Q: The target is the thiol:disulfide interchange protein DsbD from Gammaproteobacteria.

Target sequence: MGQTQAHLNFTQIKNVDELNSALAEAKGKAVMLDLYADWCVACKEFEKYTFSDPQVQSALKETVLLQANVTANNAQDKALLKQLNVLGLPTILFFNQQGQEQPEQRVTGFMDAAAFSAHLRNRQP

Starting nanobody, numbered sequentially along the chain: EVQLVESGGGLVQPGGSLTLSCAASGSISSYEFVAWYRQAPGKKRELVAGIDRIDELHYMDSVKGRFTISRDNAKNSVYLQMNSLRAEDTAVYYCAAISEEDILDMYWGQGTLVTVSS

Backbone model:
Amino acid sequence: MGQTQAHLNFTQIKNVDELNSALAEAKGKAVMLDLYADWCVACKEFEKYTFSDPQVQSALKETVLLQANVTANNAQDKALLKQLNVLGLPTILFFNQQGQEQPEQRVTGFMDAAAFSAHLRNRQP
Amino acid sequence: EVQLVESGGGLVQPGGSLTLSCAASGSISSYEFVAWYRQAPGKKRELVAGIDRIDELHYMDSVKGRFTISRDNAKNSVYLQMNSLRAEDTAVYYCAAISEEDILDMYWGQGTLVTVSS
Repeated sequence: MGQTQAHLNFTQIKNVDELNSALAEAKGKAVMLDLYADWCVACKEFEKYTFSDPQVQSALKETVLLQANVTANNAQDKALLKQLNVLGLPTILFFNQQGQEQPEQRVTGFMDAAAFSAHLRNRQP
Repeated sequence: EVQLVESGGGLVQPGGSLTLSCAASGSISSYEFVAWYRQAPGKKRELVAGIDRIDELHYMDSVKGRFTISRDNAKNSVYLQMNSLRAEDTAVYYCAAISEEDILDMYWGQGTLVTVSS
């Protein structure tokens, strides 16, 4: 049996206002924001090889999962990317239980399941 | 930096065909995504078709089976074959490229008008 029986469920956000609202609702839990586009090959690799892994999914069980889809590359997408200072994809941002971003914990570029699981264990709650 | 020049637009009857061409001033094989977008009057620009850097093809649902995107890396060109054209395909079509190193802005051509009308 493959690892396709479960997928991470991301809540979609479109702009910084929606991000801030989601962070406020998630107080008491860590938050992960995934910057994604349909044309991003490494983003697809993250989904196929990393987010599908049971150890990664277990490590994220108590984490609020957010995703911003910037495929259209419209003004709203560009404003979000600029406000978050995101220059490339994939980029994953992490926020602590108080809704504060931990910039040193950002993941840029593909990371396999073993490395990502280790990264998640090193997060500050 | 790359410059993109579209050509091939025009007036065509419903059911007809057109081929759009996009010539790039530099190598397109290094781009994360090369694509055709379109913008109809009064509407937002939308992705029509694209090729990512591993040659996977992307199409909006309404054009699947009718449009085919391709590229010729030796000529630094991207093509859009449009068949079975419909009135709703009327738009300015833009060629675009995204660099892996700066996803904040695509490089855009000036656009080529396609009008589908009797």

A: All structures and binding effects here come from modelling, and none has been tested by experiment.

Q: What does I103N do in the nanobody's CDR3?

A: Computed binding goes down. Ile103 nestles among the target's Trp39, Leu81, Leu87, Gly88 and Leu89, and its backbone hydrogen-bonds to that of Leu87. An amide may suit these largely nonpolar surroundings poorly, but the variant has no reliable modelled position to confirm that.

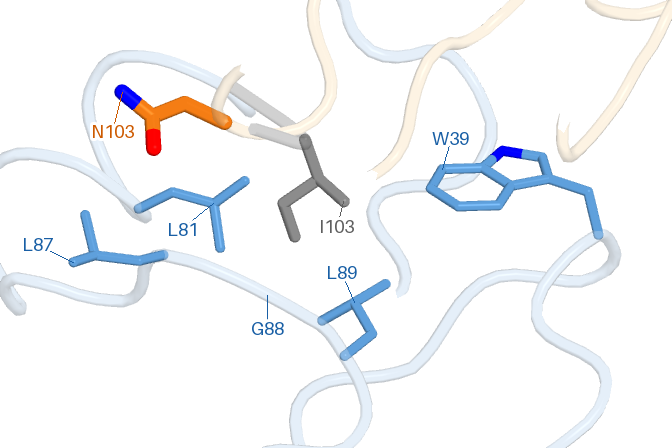
I103N, with the old side chain gray, the new one orange, and target residues including Trp39, Leu81 and Leu87 blue. Here and below, any dashes link polar atoms that lie close in one sampled model; some don't hold up in repeat predictions, and the text doesn't count them.

Q: What about F33E in CDR1 together with R53F in CDR2?

A: The pair sends computed binding down. In the starting design, Phe33 rests against the target's Trp39 and Arg53 against its Val41, whereas the variant's placement is uncertain. Putting a charge beside the tryptophan ring could be costly, though either mutation might be responsible.

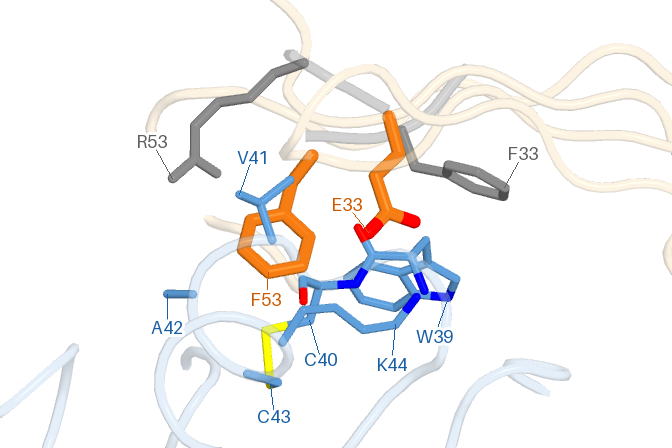
F33E and R53F, laid onto the earlier design's pose near target Trp39 and Val41.

Q: How does L104T in CDR3 fare?

A: Computed binding is about the same, so the starting design stays. Leu104 leans on the target's helical residues Leu81 and Lys82, while the smaller threonine meets its Leu87 instead. One contact may make up for the others.

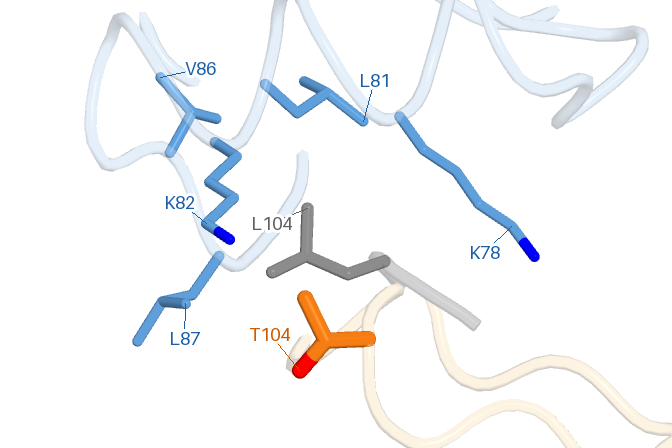
L104T beside target Leu81, Lys82 and Leu87.

Q: And I103L combined with L104R?

A: There is little change in computed binding, and neither is kept. Leu103 retains the target's Trp39, Leu81 and Gly88 and the backbone bond to Leu87, while Arg104 leaves the helix for Leu87. The binder's Glu100 gains contacts with target Cys40, Val41 and Leu89, but its Glu32 comes off Trp39. Gains and losses seem to cancel.

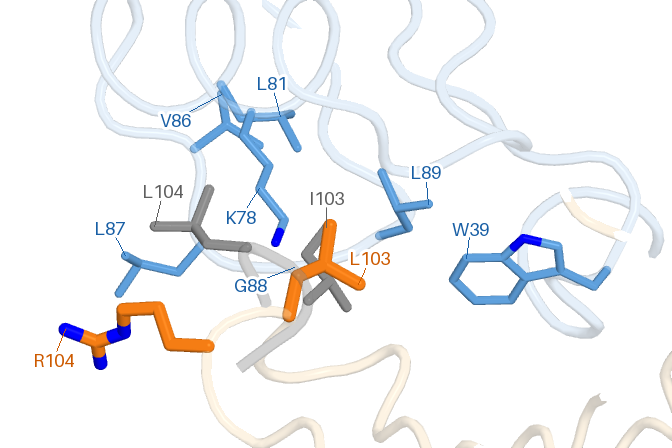
I103L and L104R among target Trp39, Leu81 and Leu87.

Q: What happens when R53E reverses a charge in CDR2?

A: Computed binding holds roughly steady, and Arg53 stays. Glutamate touches the target's Val41 as arginine does, although the binder's Glu32 loses its contact with target Trp39. The sign of the charge at position 53 appears to matter little.

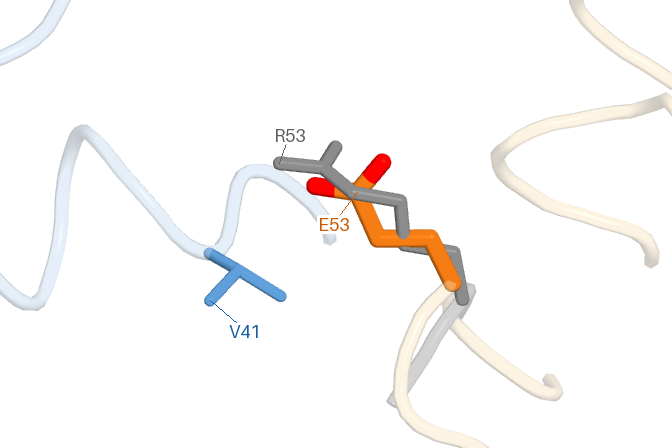
R53E next to target Val41.

Q: What does M106P do in CDR3?

A: Computed binding goes up, making this the best design so far. Proline keeps methionine's contact with the target's Asn73. In addition, the backbone of the binder's Ile103 now hydrogen-bonds to Asn73, and its Leu104 reaches target Lys78. Proline restricts the backbone and may settle the loop in a useful shape, apparently outweighing a new approach between like charges, binder Arg45 and target Lys78.

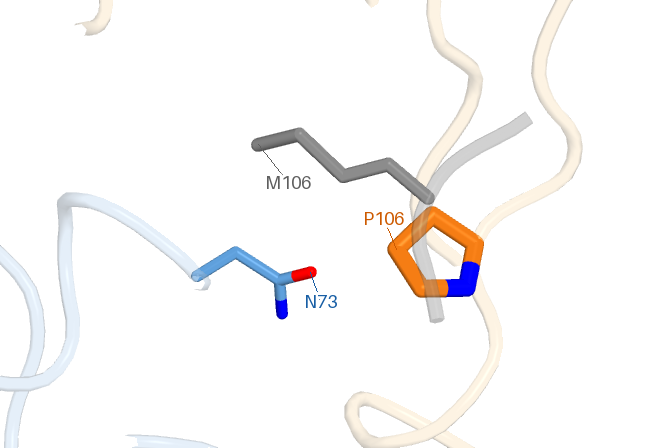
M106P beside target Asn73.

Q: With Pro106 carried forward, what about E32I in CDR1?

A: Computed binding goes down sharply. Glu32 lies against the target's Trp39, and with isoleucine the nanobody cannot be placed with confidence. A branched, nonpolar side chain may disturb this loop, even with an aromatic neighbour on the target.

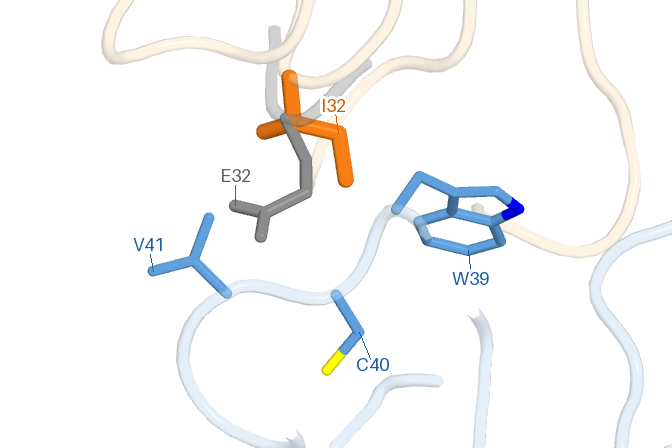
E32I near target Trp39, Cys40 and Val41.

Q: How does D52W in CDR2 turn out?

A: It takes computed binding far down. The small Asp52 sits against the target's Val41, and the variant yields no dependable arrangement of the complex. The bulky indole may not fit, or the lost negative charge may matter.

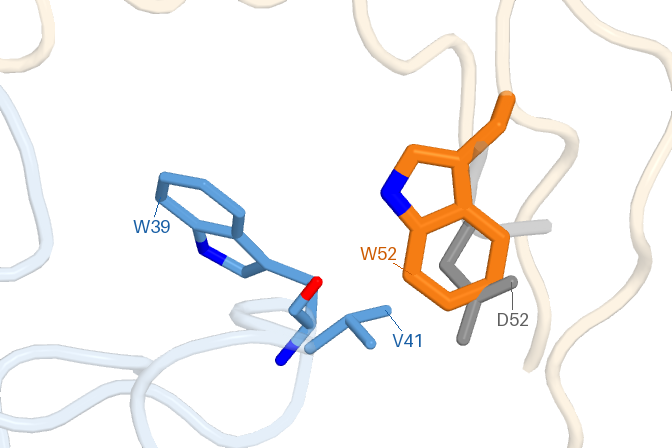
D52W with target Trp39 and Val41.

Q: And D52R together with D102E in CDR3?

A: Computed binding goes down. Arg52 touches the target's Trp39 as well as Val41, and Glu102 forms a backbone bond with target Leu87, which Asp102 only grazes. The binder's Glu100 also gains a backbone bond to target Leu89. However, its Arg53, His58 and Ile103 lose their packing against target Val41, Trp39 and Leu87, respectively. The new contacts may displace better ones, but the two mutations' effects cannot be separated.

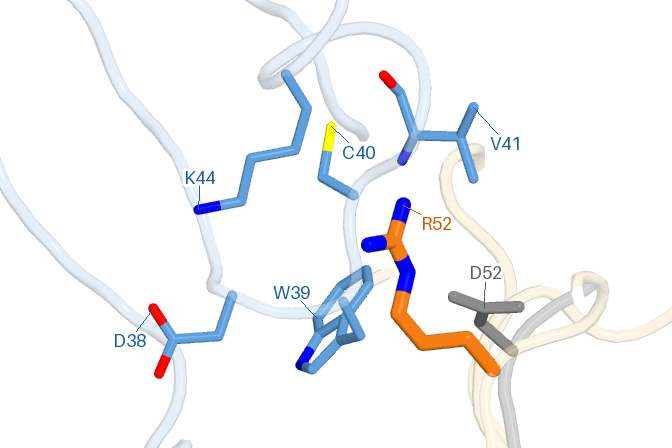
D52R near target Trp39, Val41 and Lys44.

Q: What is the effect of L104D?

A: With this mutation, computed binding goes down. Leu104 spans the target's Lys78, Leu81 and Lys82, whereas aspartate keeps only Leu81 and makes no salt bridge with either lysine. The binder's Arg45 is no longer close to Lys78, but that does not compensate. Since threonine and arginine are tolerated in earlier variants, the trouble may be a short, charged side chain shedding water beside Leu81.

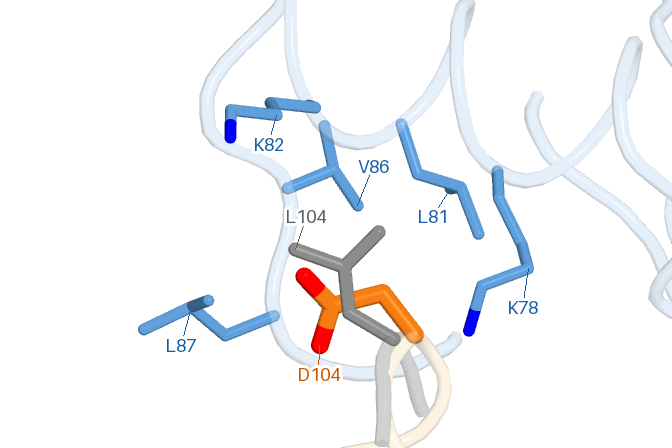
L104D facing target Lys78, Leu81 and Lys82.

Q: What about F33M?

A: Computed binding goes down here too. Phe33 presses against the target's Trp39, and where the methionine variant sits is unclear. A flexible chain may offer the tryptophan a less defined surface than a ring does.

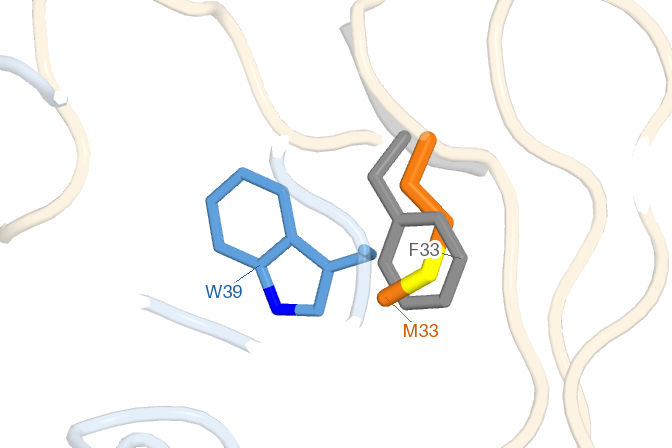
F33M beside target Trp39.

Q: How does I98Y in CDR3 compare?

A: It brings computed binding down. Tyrosine keeps isoleucine's contact with the target's Trp39 and adds a hydrogen bond to Asn73. Yet the binder's Ile103 loses its own backbone bond to Asn73, and its Arg53 comes away from target Val41. The larger ring may unsettle its neighbours while merely exchanging hydrogen bonds.

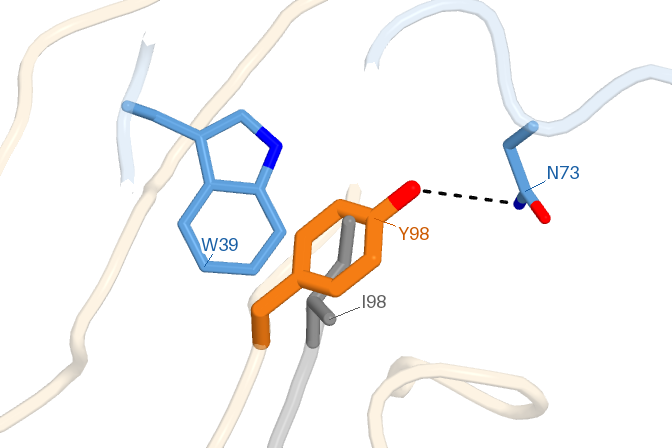
I98Y with target Trp39 and Asn73.

Q: What does F33L do?

A: Computed binding is essentially unchanged, and Phe33 is retained. Leucine rests on the target's Trp39 as phenylalanine does, so an aromatic ring seems unnecessary. Given the methionine result, shape probably counts alongside hydrophobicity.

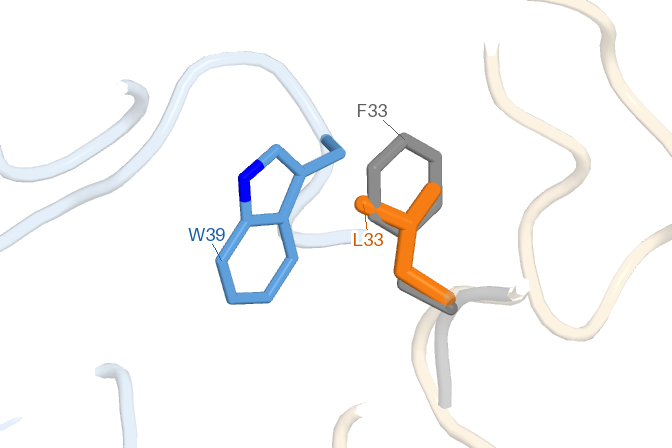
F33L next to target Trp39.

Q: And E32I paired with F33W?

A: Computed binding goes down a long way. Both original residues contact the target's Trp39, and the variant has no trustworthy pose. Because E32I alone causes a large drop, this says little about tryptophan at position 33.

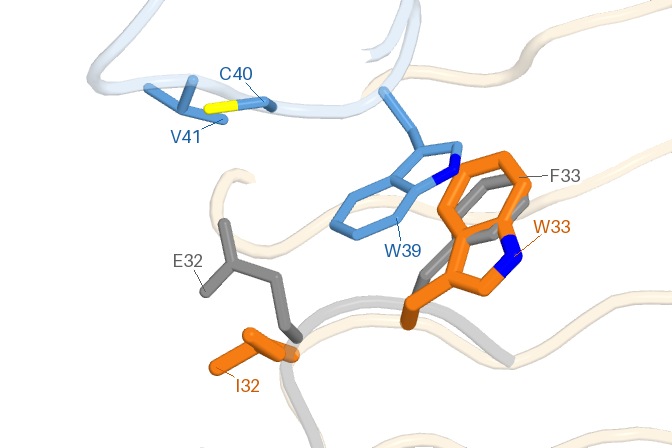
E32I and F33W, laid onto the earlier design's pose by target Trp39, Cys40 and Val41.

Q: What happens with E32D?

A: Computed binding goes up by a large margin, and this becomes the best design so far. Aspartate keeps the charge but is one carbon shorter, and it only brushes the target's Trp39. Meanwhile, the binder's Glu100 settles against Trp39, hydrogen-bonds to the backbone of target Val41 and pairs backbones with target Leu89. The binder's Ile103 stops packing against target Leu87. The benefit may be indirect, with the shorter acid leaving room for Glu100 to engage.

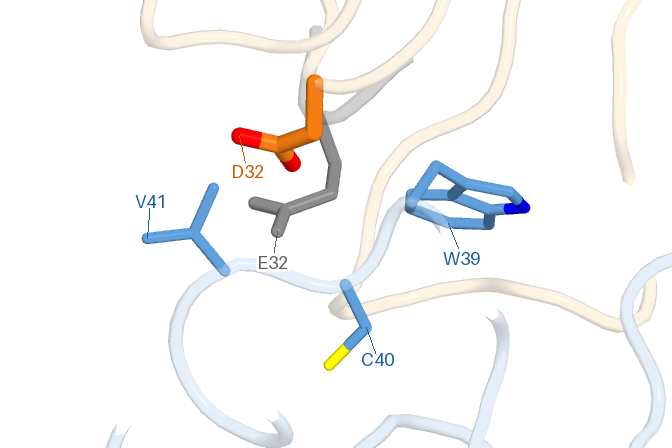
E32D near target Trp39, Cys40 and Val41.

Q: Building on Asp32 and Pro106, what do I103Y and D105N do?

A: Together they move computed binding up, and both join the best design so far. Tyr103 keeps the backbone bonds to the target's Asn73 and Leu87 and the contacts with Trp39, Leu81 and Leu89. It also reaches target Val70 and Asn73, hydrogen-bonding to their backbones. Asn105 just skims Leu87, where Asp105 has no lasting contact, and the binder's Leu104 gains packing and a backbone bond with Leu87.

In exchange, the framework's Tyr37 and Arg45 lose bonds to the backbones of target Thr71 and Asn73, and the binder's Glu100 leaves Trp39. Neither mutation can be credited alone.

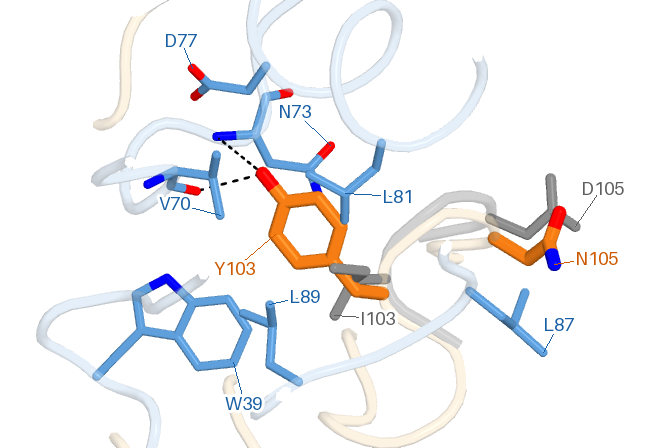
I103Y and D105N with target Trp39, Val70, Asn73 and Leu87.

Q: How does E100M in CDR3 fare?

A: Computed binding goes down steeply. Methionine keeps the contact with the target's Cys40 and the backbone bond to Leu89, and adds packing against Trp39 and Leu89, but it loses glutamate's hydrogen bond to the Val41 backbone. Elsewhere, the binder's Tyr103 shifts a hydrogen bond from target Asn73 to Thr71, and the framework gains contacts with both. The lost Val41 bond is the likeliest cause, since a carboxylate suits an exposed backbone NH far better than a nonpolar chain does.

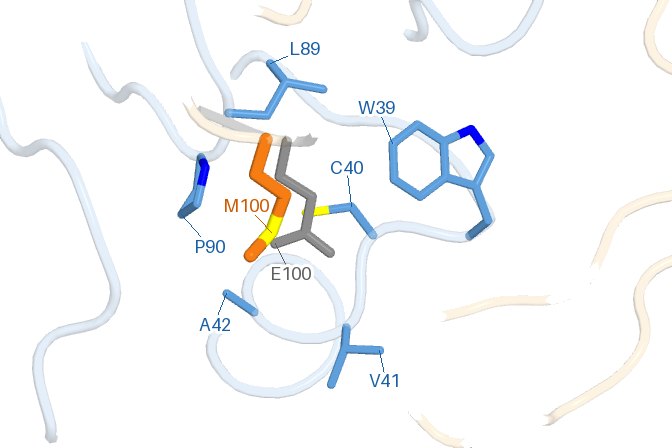
E100M among target Trp39, Cys40, Val41 and Leu89.

Q: What about Y103S?

A: Computed binding stays about level, so Tyr103 remains. Serine keeps only the backbone bond to the target's Leu87 and a contact with Leu89. The framework's Tyr37 and Arg45 regain their bonds to target Thr71 and Asn73, which may compensate. The tyrosine ring thus seems dispensable in this setting, despite its broad contacts.

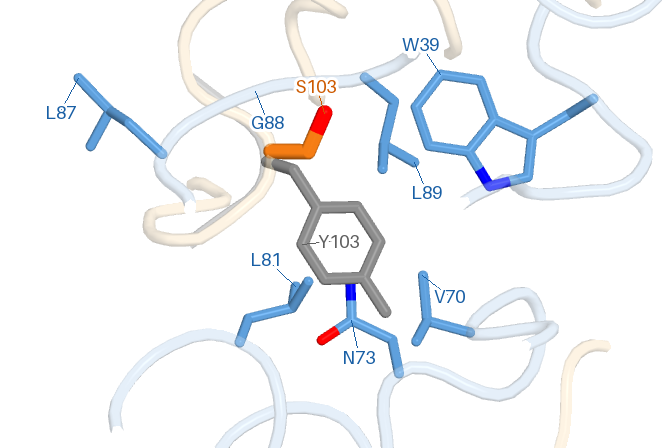
Y103S with target Trp39, Asn73, Leu87 and Leu89.

Q: Which design is best overall?

A: The one carrying E32D, I103Y, D105N and M106P. Its computed binding is far above that of the starting nanobody, and its interface is modelled with confidence.

Final sequence: EVQLVESGGGLVQPGGSLTLSCAASGSISSYDFVAWYRQAPGKKRELVAGIDRIDELHYMDSVKGRFTISRDNAKNSVYLQMNSLRAEDTAVYYCAAISEEDYLNPYWGQGTLVTVSS

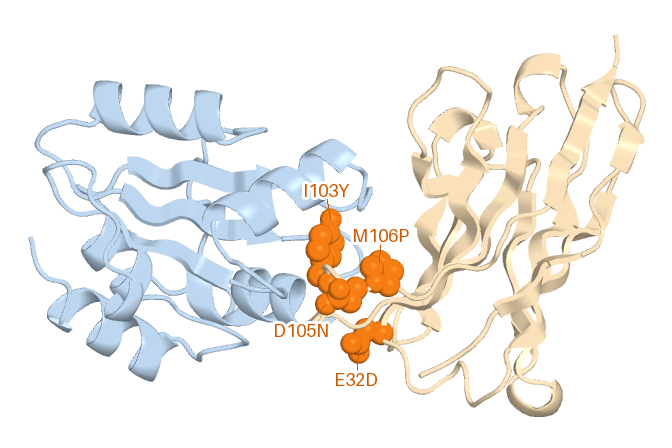
The whole final complex, with the target pale blue, the binder pale orange and the side chains that differ from the start as orange spheres.

Q: What does this target want from a binder?

A: The predictions favor surrounding the target's Trp39 and Val41 while hydrogen-bonding to its backbone at Val41, Leu87 and Leu89. On the binder, Phe33, His58 and Ile98 help enclose Trp39. Asp52, Arg53 and Ile54 cover Val41, and Asp52 and Glu56 form salt bridges with target Lys44.

The strongest preferences are for binder acids: a short aspartate at 32, glutamate at 100, and aspartate rather than a bulky residue at 52. Phenylalanine or leucine suits 33, isoleucine beats tyrosine at 98, and proline helps at 106. Positions 103 and 104 bond to target Leu87 through their backbones and allow some variety, with tyrosine or serine at 103 alongside Asn105, and leucine at 104 covering the target's helix.

The predictions argue against isoleucine at 32, methionine at 33 or 100, asparagine at 103 and aspartate at 104, and against extra packing that costs a well-placed hydrogen bond.